Target, Down syndrome cell adhesion molecule-like protein 1 from Entelegynae (possibly a single domain): MTYYSSFVLLVSILQHVRSIQDQSKDAPKIPPMSFPPNVQTGLSTKVFCTVDRGLKPLEFKWMYNNREIQNADSTAVVINTYDDFSVLNIDPIYSKHSGNYTCTVTNAHGKDSFTTMLVVQGM

Starting design, a 91-residue minibinder: QQQQQQQQQQQQQLLRAARKVLERYFGDDDADEIIDYMRGYYGNIEQIVRTAKKVARHHNRQQKSEDRLSEEQFEALEEELDDLLEEFQQQ

The predicted pose of the binder on its target:
Amino acid sequence: MTYYSSFVLLVSILQHVRSIQDQSKDAPKIPPMSFPPNVQTGLSTKVFCTVDRGLKPLEFKWMYNNREIQNADSTAVVINTYDDFSVLNIDPIYSKHSGNYTCTVTNAHGKDSFTTMLVVQGM
Amino acid sequence: QQQQQQQQQQQQQLLRAARKVLERYFGDDDADEIIDYMRGYYGNIEQIVRTAKKVARHHNRQQKSEDRLSEEQFEALEEELDDLLEEFQQQ
């Protein structure tokens, strides 16, 4: 193995690593999201699913306790989706809304998911 | 619990300061609308600023073209919000 051959191999590896890092910026990444810790029955709350990176178009999906949710499933849960974020709004909140909410964002380059728990407190 | 209460107080202070920045660009009523859209949202100060930028951008796109902030004006707004975040991070 010559010194020149080792240099060429190293440069090729570094270029490959750089290409992987650039491609990872193309896939979506969801920063942490959460509901407020003391949500009370009868009030409202929102959670925003945003991305730190990821090429458009982005597709957003929401799941409640591992089941996909849509606007037609409840009058209290409203989802508004825009080109680079989606908002899940619960108004009014009841204890039946407690559970795990997962946002999944997908594009041509990958996907990311984030799950947060809603705990509704009553009187 | 005390740490959580302090984070909520910092979030309220940040939102109040962000409203003043938004007011200078959008006016009083529109700044209130942007902040009100975030009612019920919970996050750390980085998330709050990031979310406020996205909500403000959406709000601006809904304006008539004659009332819409220019690209330069909106970039200036985003810089002021970033400066505000940096100020809060140094506390």
């Amino acid at each position: 193995m010559t010194y020149y051959s080792s240099f060429v191999l190293l440069v090729s590896i570094l270029q490959h690593v750089r290409s992987i890092q650039d491609q990872s910026k193309d896939a979506p990444k969801i920063p942490p999201m959460s509901f407020p810790p003391n949500v009370q029955t009868g009030l409202s709350t929102k959670v925003f699913c945003t991305v730190d990176r990821g090429l458009k178009p982005l597709e957003f999906k929401w799941m409640y306790n591992n089941r996909e949710i849509q606007n037609a499933d409840s009058t209290a849960v409203v989802i508004n989706t825009y080109d680079d974020f989606s908002v899940l709004n619960i108004d009014p909140i009841y204890s039946k809304h407690s559970g795990n909410y997962t946002c999944t964002v997908t594009n041509a380059h990958g996907k990311d998911s984030f799950t947060t728990m809603l705990v509704v407190q009553g009187m | 619990q005390q740490q959580q209460q302090q984070q909520q107080q910092q979030q309220q202070q940040l939102l109040r300061a962000a409203r003043k920045v938004l007011e200078r660009y959008f006016g009083d009523d529109d700044a209130d609308e942007i902040i009100d859209y975030m009612r019920g949202y919970y996050g750390n100060i980085e998330q709050i600023v990031r979310t406020a930028k996205k909500v403000a951008r959406h709000h601006n796109r809904q304006q008539k073209s004659e009332d819409r902030l220019s690209e330069e004006q909106f970039e200036a707004l985003e810089e002021e919000l970033d400066d505000l975040l940096e100020e809060f991070q140094q506390q």

The site centers on target strand residues K46, F48 and T50. It is flanked by a proline-rich loop spanning P31 to P37 and by a loop bearing aromatic Y82 and F85 and acidic D83 and D84. The binder meets it with helix 2, helix 3 and the loop between them. All structures and binding effects here come from computation rather than measurement. Each trial changes the best binder so far, called the working design, and is compared with it.

## Trial 1: Y42→P + H58→F

For Y42→P + H58→F, the predicted result is a loss of binding relative to the starting design. Binder Y42 originally lies against target F35, P36 and P37, and H58, on helix 3, against target Y82 and F85. The variant cannot be placed reliably. Proline removes a ring and may distort the loop, but neither change is isolated.

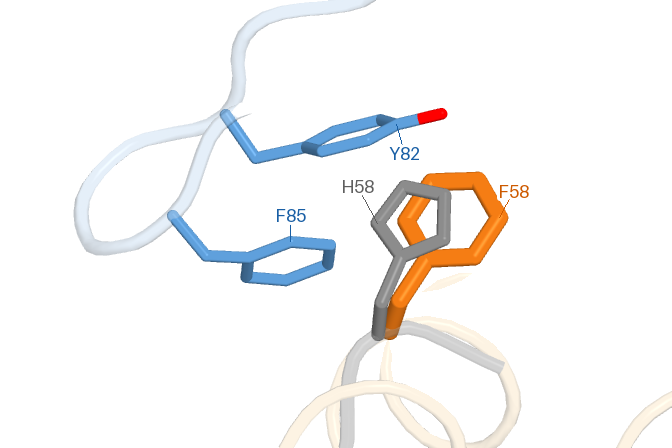
H58→F overlaid on the earlier pose near target Y82 and F85, with the old side chain gray, the new one orange and target residues blue. Only one of the repeated predictions is pictured each time, with dashes for its possible hydrogen bonds; only those that persist from model to model count as bonds in the text.

## Trial 2: T51→V

In modelled binding, the T51→V variant is improved. Both side chains reach from helix 3 to target F48. Valine keeps threonine's branched shape but replaces its hydroxyl with a methyl, which probably suits the nonpolar ring better. The change is carried forward.

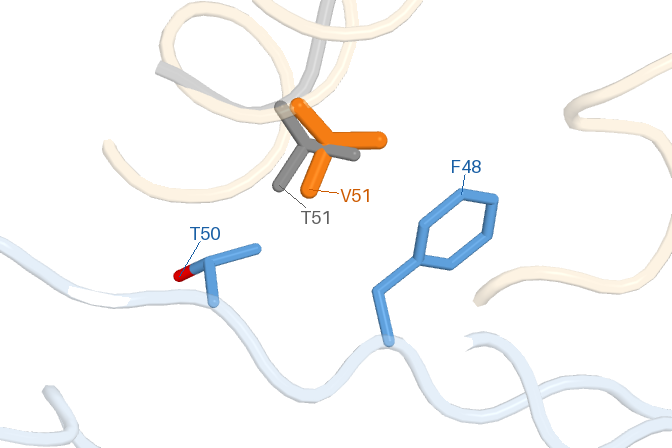
T51→V beside target F48 and T50.

## Trial 3: Y42→E

With Y42→E in place, predicted binding falls sharply. The binder loop gives up its tyrosine contact with target F35, P36 and P37, and no dependable pose remains. Aromatic rings stack well on prolines, and this working design appears to rely on that support.

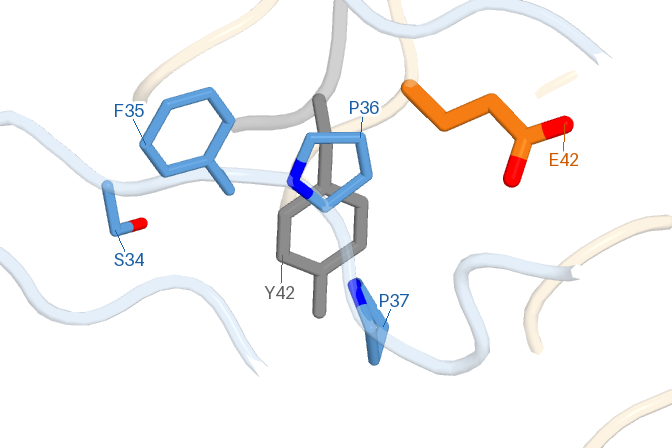
Y42→E with target S34, F35, P36 and P37.

## Trial 4: Y41→I + Q47→L

As a result of Y41→I + Q47→L, much of the computed affinity is lost. Binder loop residue Y41 rests on target F48, while Q47, on helix 3, hydrogen-bonds to the backbone of target P32. The variant's placement is uncertain. Leucine cannot form that bond and isoleucine lacks a flat ring, so either could contribute.

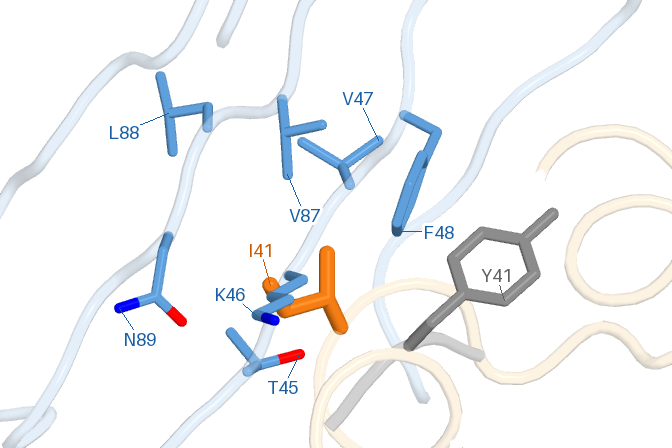
Y41→I overlaid on the earlier pose, near target K46, F48 and V87.

## Trial 5: Y42→N + R61→Q

The predicted effect of Y42→N + R61→Q is unfavorable for binding. N42 hydrogen-bonds to target S34 and the F35 backbone and still touches F35 and P36, but not P37. On helix 3, Q61 removes a positive charge near target K56 and only grazes D83. Binder G40 also loses its backbone bonds to target T45 and K46, which may outweigh these gains.

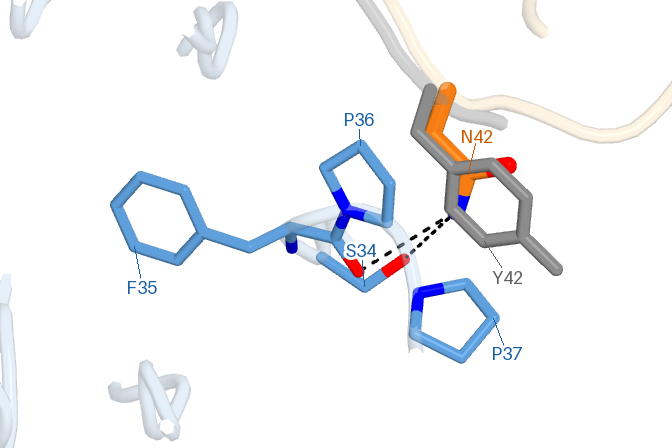
Y42→N alongside target residues S34 to P37.

## Trial 6: Y41→S + V55→P

Against the working design, Y41→S + V55→P is predicted to give a far poorer binder. Both original residues contact target F48, and the variant has no reliable pose. Serine offers little surface to that ring, and proline probably disrupts helix 3.

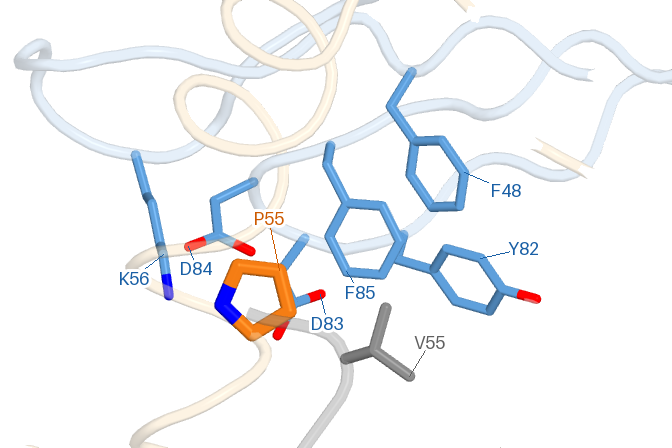
V55→P superimposed on the earlier pose, with target F48, Y82 and F85.

## Trial 7: K54→N + H58→V

For K54→N + H58→V, the computed result is a large loss of binding. Binder K54, on helix 3, lays its chain along target T50 and F85 and forms a salt bridge with D84, while binder H58 meets target Y82 and F85. The variant is not placed with confidence. Asparagine lacks lysine's reach and charge, and valine may fit the aromatic pair poorly.

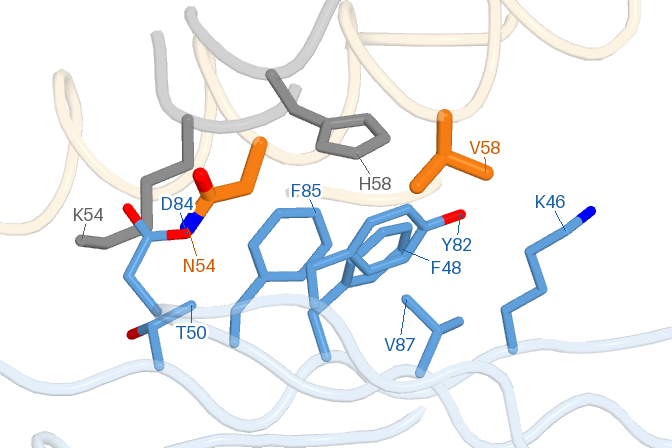
K54→N + H58→V facing target T50, Y82, D84 and F85.

## Trial 8: H58→I

In predicted binding, the H58→I variant is severely impaired. Histidine's contact with target Y82 and F85 gives way to an uncertain pose. Greater hydrophobicity alone seems insufficient here; a β-branched side chain may have the wrong shape for this spot.

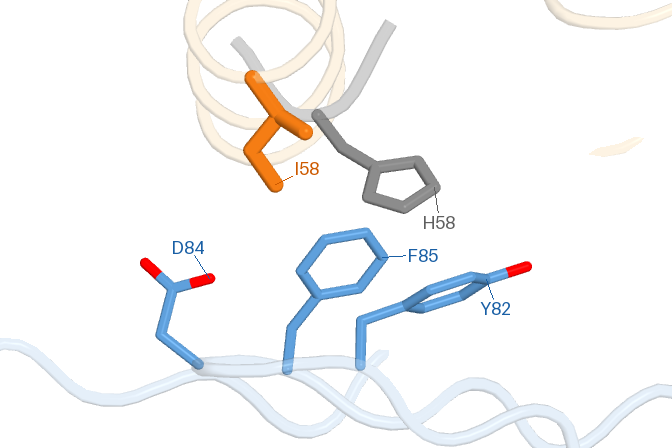
H58→I overlaid on the earlier pose, with target Y82, D84 and F85.

## Trial 9: G40→A + K54→D

With G40→A + K54→D in place, modelled binding falls steeply. The backbone of binder loop residue G40 bonds to target T45 and K46, and binder K54 pairs with target D84. No trustworthy pose emerges for the variant. Alanine may restrict the loop, while aspartate would bring a negative charge toward an acidic partner.

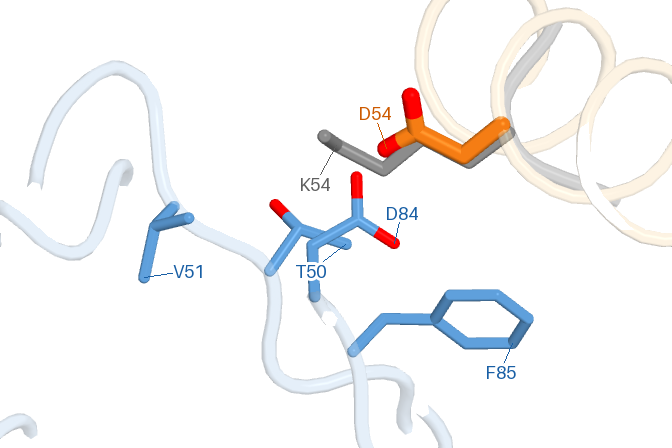
K54→D superimposed on the earlier pose, near target T50, V51, D84 and F85.

## Trial 10: Y42→A + H58→A

As a result of Y42→A + H58→A, predicted affinity is lost. A42 only brushes target S34 instead of covering F35 to P37, whereas A58 still contacts target Y82 and F85. Hydrogen bonds from binder Q4 to target N38 and from binder G40 to target T45 and K46 disappear, suggesting that the loop side of the interface loosens.

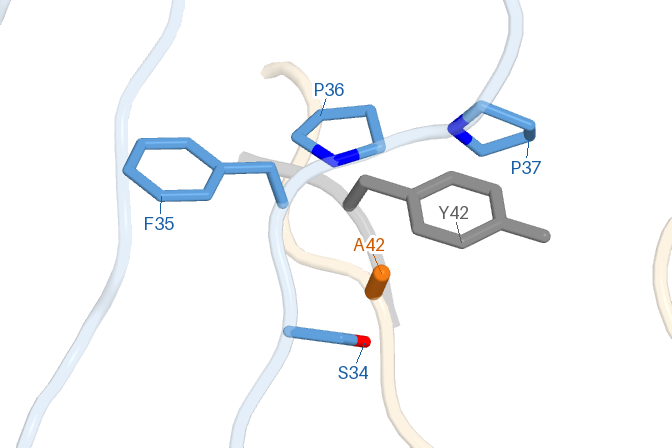
Y42→A opposite target S34, F35, P36 and P37.

## Trial 11: D36→E + Y42→E

The computed effect of D36→E + Y42→E is strongly unfavorable for binding. Binder D36, on helix 2, makes only marginal contact with target K46, while Y42 covers target F35 to P37. The variant lacks a dependable pose, as with Y42→E alone, so lengthening the acid at position 36 offers no evident rescue.

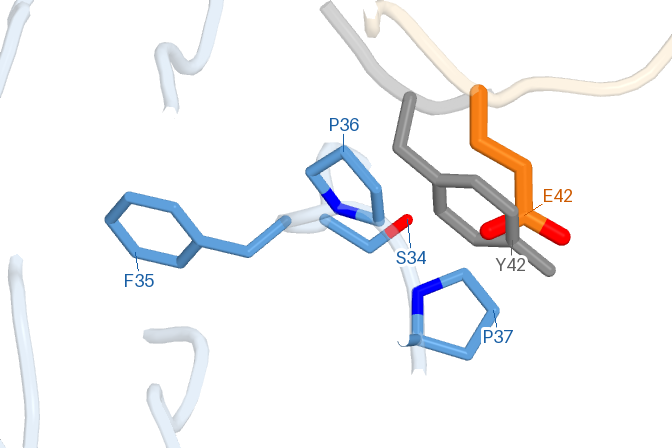
Y42→E near target residues S34 to P37.

## Trial 12: Y37→M + Y41→F

Against the working design, Y37→M + Y41→F is predicted to give a better binder. On helix 2, M37 keeps the backbone bond to target K46 and the packing against Y82. It gains target F85 while giving up F48, V87 and a hydrogen bond to Y82. Binder F41 keeps a ring on target F48. Flexible methionine and the loss of two hydroxyls may suit this nonpolar patch, though the contributions are not separated. Both changes are kept.

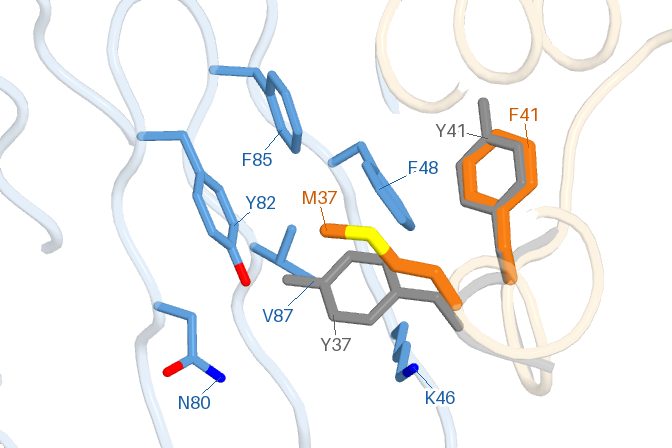
Y37→M + Y41→F among target K46, F48, Y82, F85 and V87.

## Trial 13: Y42→E + Q47→E

For Y42→E + Q47→E, the predicted result is a gain in binding. E42 touches target P36 but no longer P37. E47 trades the bond to the target P32 backbone for contact with M33 and hydrogen bonds to the backbone and side chain of S34. Binder R50 now bonds to the target P32 backbone, and binder F41 reaches target K46.

These new anchors may make the tyrosine dispensable. The background also differs from trials 3 and 11 by M37 and F41, so E47 cannot take sole credit. Both glutamates are carried forward.

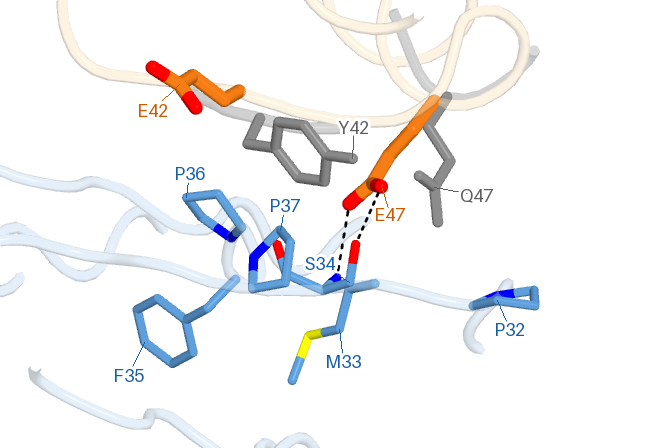
Y42→E + Q47→E along target residues P32 to P37.

## Trial 14: G43→A + I48→T

In computed binding, the G43→A + I48→T variant is improved. Neither loop position 43 nor helix 3 position 48 steadily touches the target, before or after, so the contacts do not explain the gain. Both changes join the working design.

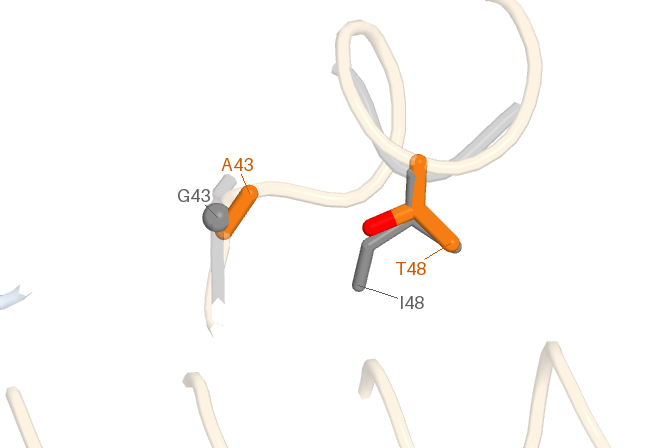
G43→A + I48→T, with no target residue near enough to draw.

## Trial 15: R50→P + R61→H

With R50→P + R61→H in place, predicted binding falls greatly. Binder R50 lies against target P31 and bonds to the P32 backbone; binder R61, although near target K56, forms a salt bridge with D84. The variant cannot be positioned reliably. Proline probably disturbs helix 3, and mostly neutral histidine is a weak substitute in a charge pair.

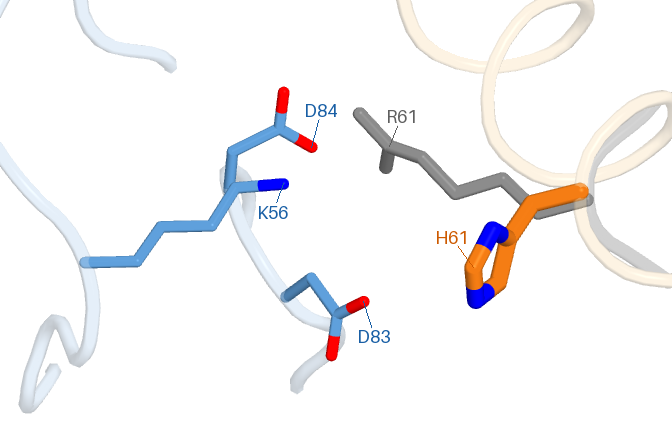
R61→H overlaid on the earlier pose, with target K56, D83 and D84.

## Trial 16: E42→D + R50→Y

As a result of E42→D + R50→Y, modelled affinity is lost. D42 retains target P36. Y50 keeps target P31, adds T50, and exchanges the P32 backbone bond for bonds to target D52 and the V51 backbone. However, binder E47 loses contact with target M33, and binder K54 its salt bridge with target D84. The local gains seem to come at their neighbors' expense.

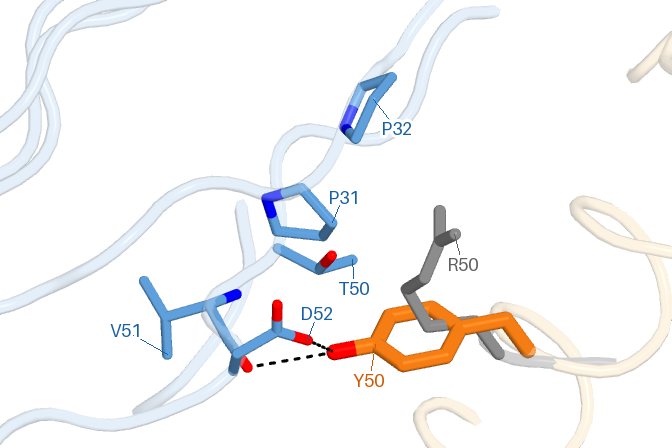
R50→Y amid target P31, P32, T50, V51 and D52.

## Trial 17: M38→L + E42→D

The predicted effect of M38→L + E42→D is roughly neutral for binding. On helix 2, L38 settles against target F48, which methionine scarcely reaches, and D42 touches target P36 as glutamate does. Both conservative changes may be tolerated, or their effects may cancel. Neither is kept.

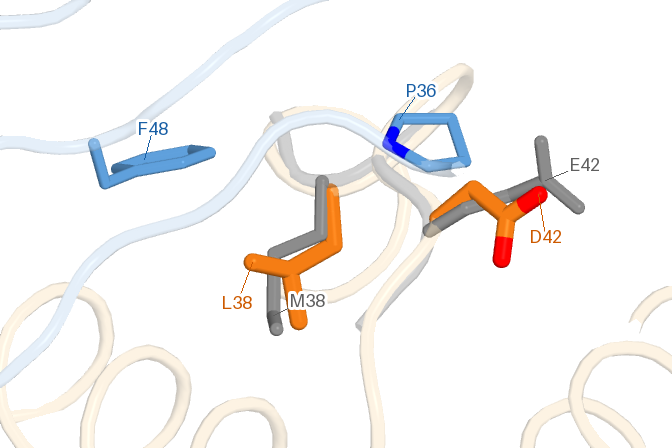
M38→L + E42→D with target P36 and F48.

## Trial 18: E47→R + V51→F

Against the working design, E47→R + V51→F is predicted to give a poorer binder. R47 leaves target M33 and S34 for P31 and a salt bridge with D52, while F51 extends beyond target F48 to T50 and F85. Binder R50 and R61 gain salt bridges to target D52 and D83, respectively, but R50 releases target P31 and P32, and binder F41 loses target K46. The added charge pairs apparently do not replace the hydrogen bonds to the proline-rich loop.

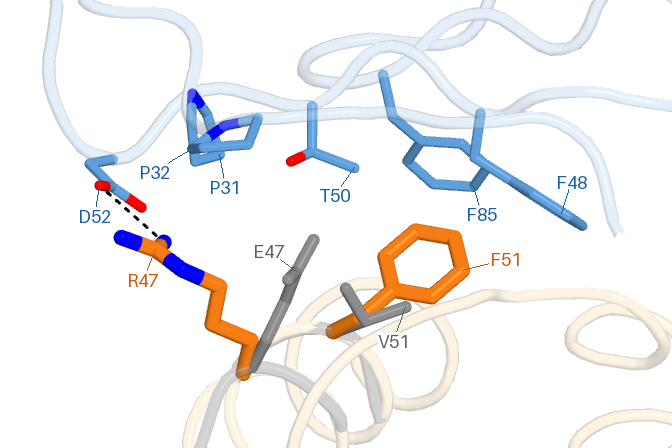
E47→R + V51→F, with the old binder laid onto the new pose, near target P31, F48, T50, D52 and F85.

## Trial 19: M37→Q + H58→T

For M37→Q + H58→T, the computed result is a large loss of binding. Q37 keeps the backbone bond to target K46 but loses Y82 and F85. T58 still touches both rings and adds a hydrogen bond to target D84, and binder R61 gains a salt bridge with target D83. Lost methionine packing is a plausible cause, although β-branching at position 58 may also contribute.

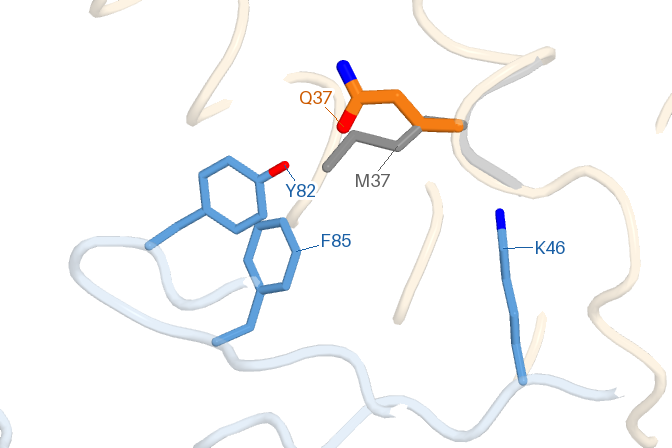
M37→Q beside target K46, Y82 and F85.

## What the target wants

The best design, from trial 14: QQQQQQQQQQQQQLLRAARKVLERYFGDDDADEIIDMMRGFEANIEETVRVAKKVARHHNRQQKSEDRLSEEQFEALEEELDDLLEEFQQQ

It carries Y37→M + Y41→F + Y42→E + G43→A + Q47→E + I48→T + T51→V. It is predicted to bind far better than the starting design, and its interface is modelled with confidence.

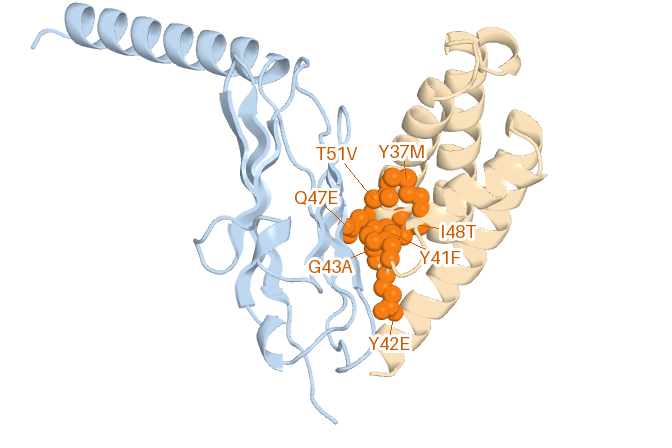
The final complex, with the target pale blue, the binder pale orange and side chains that differ from the start as orange spheres.

The predictions favor a largely nonpolar cover over target F48, Y82 and F85. Binder F41, V51 and V55 supply a ring and compact aliphatic groups around F48, while binder M37 and H58 meet the other two rings. Of these residues, only V51 and H58 are supported by single changes.

Around this center, the favored design holds target K46 through backbone hydrogen bonds from binder M37 and R39, and pairs the long, positive K54 and R61 with target D84. At the target's proline-rich loop, binder E47 bonds to S34 and binder R50 to the P32 backbone. Position 42 depends on context: tyrosine is preferred in the early designs, and glutamate succeeds only alongside M37, F41 and E47. A43 and T48 are favored as a pair without steady target contact.

The predictions argue against β-branched residues at position 58 and, on the evidence of paired changes, against prolines in helix 3, short replacements for K54, glutamine at 37 and loss of the ring at 41. They also disfavor new contacts that come at the cost of the existing anchors.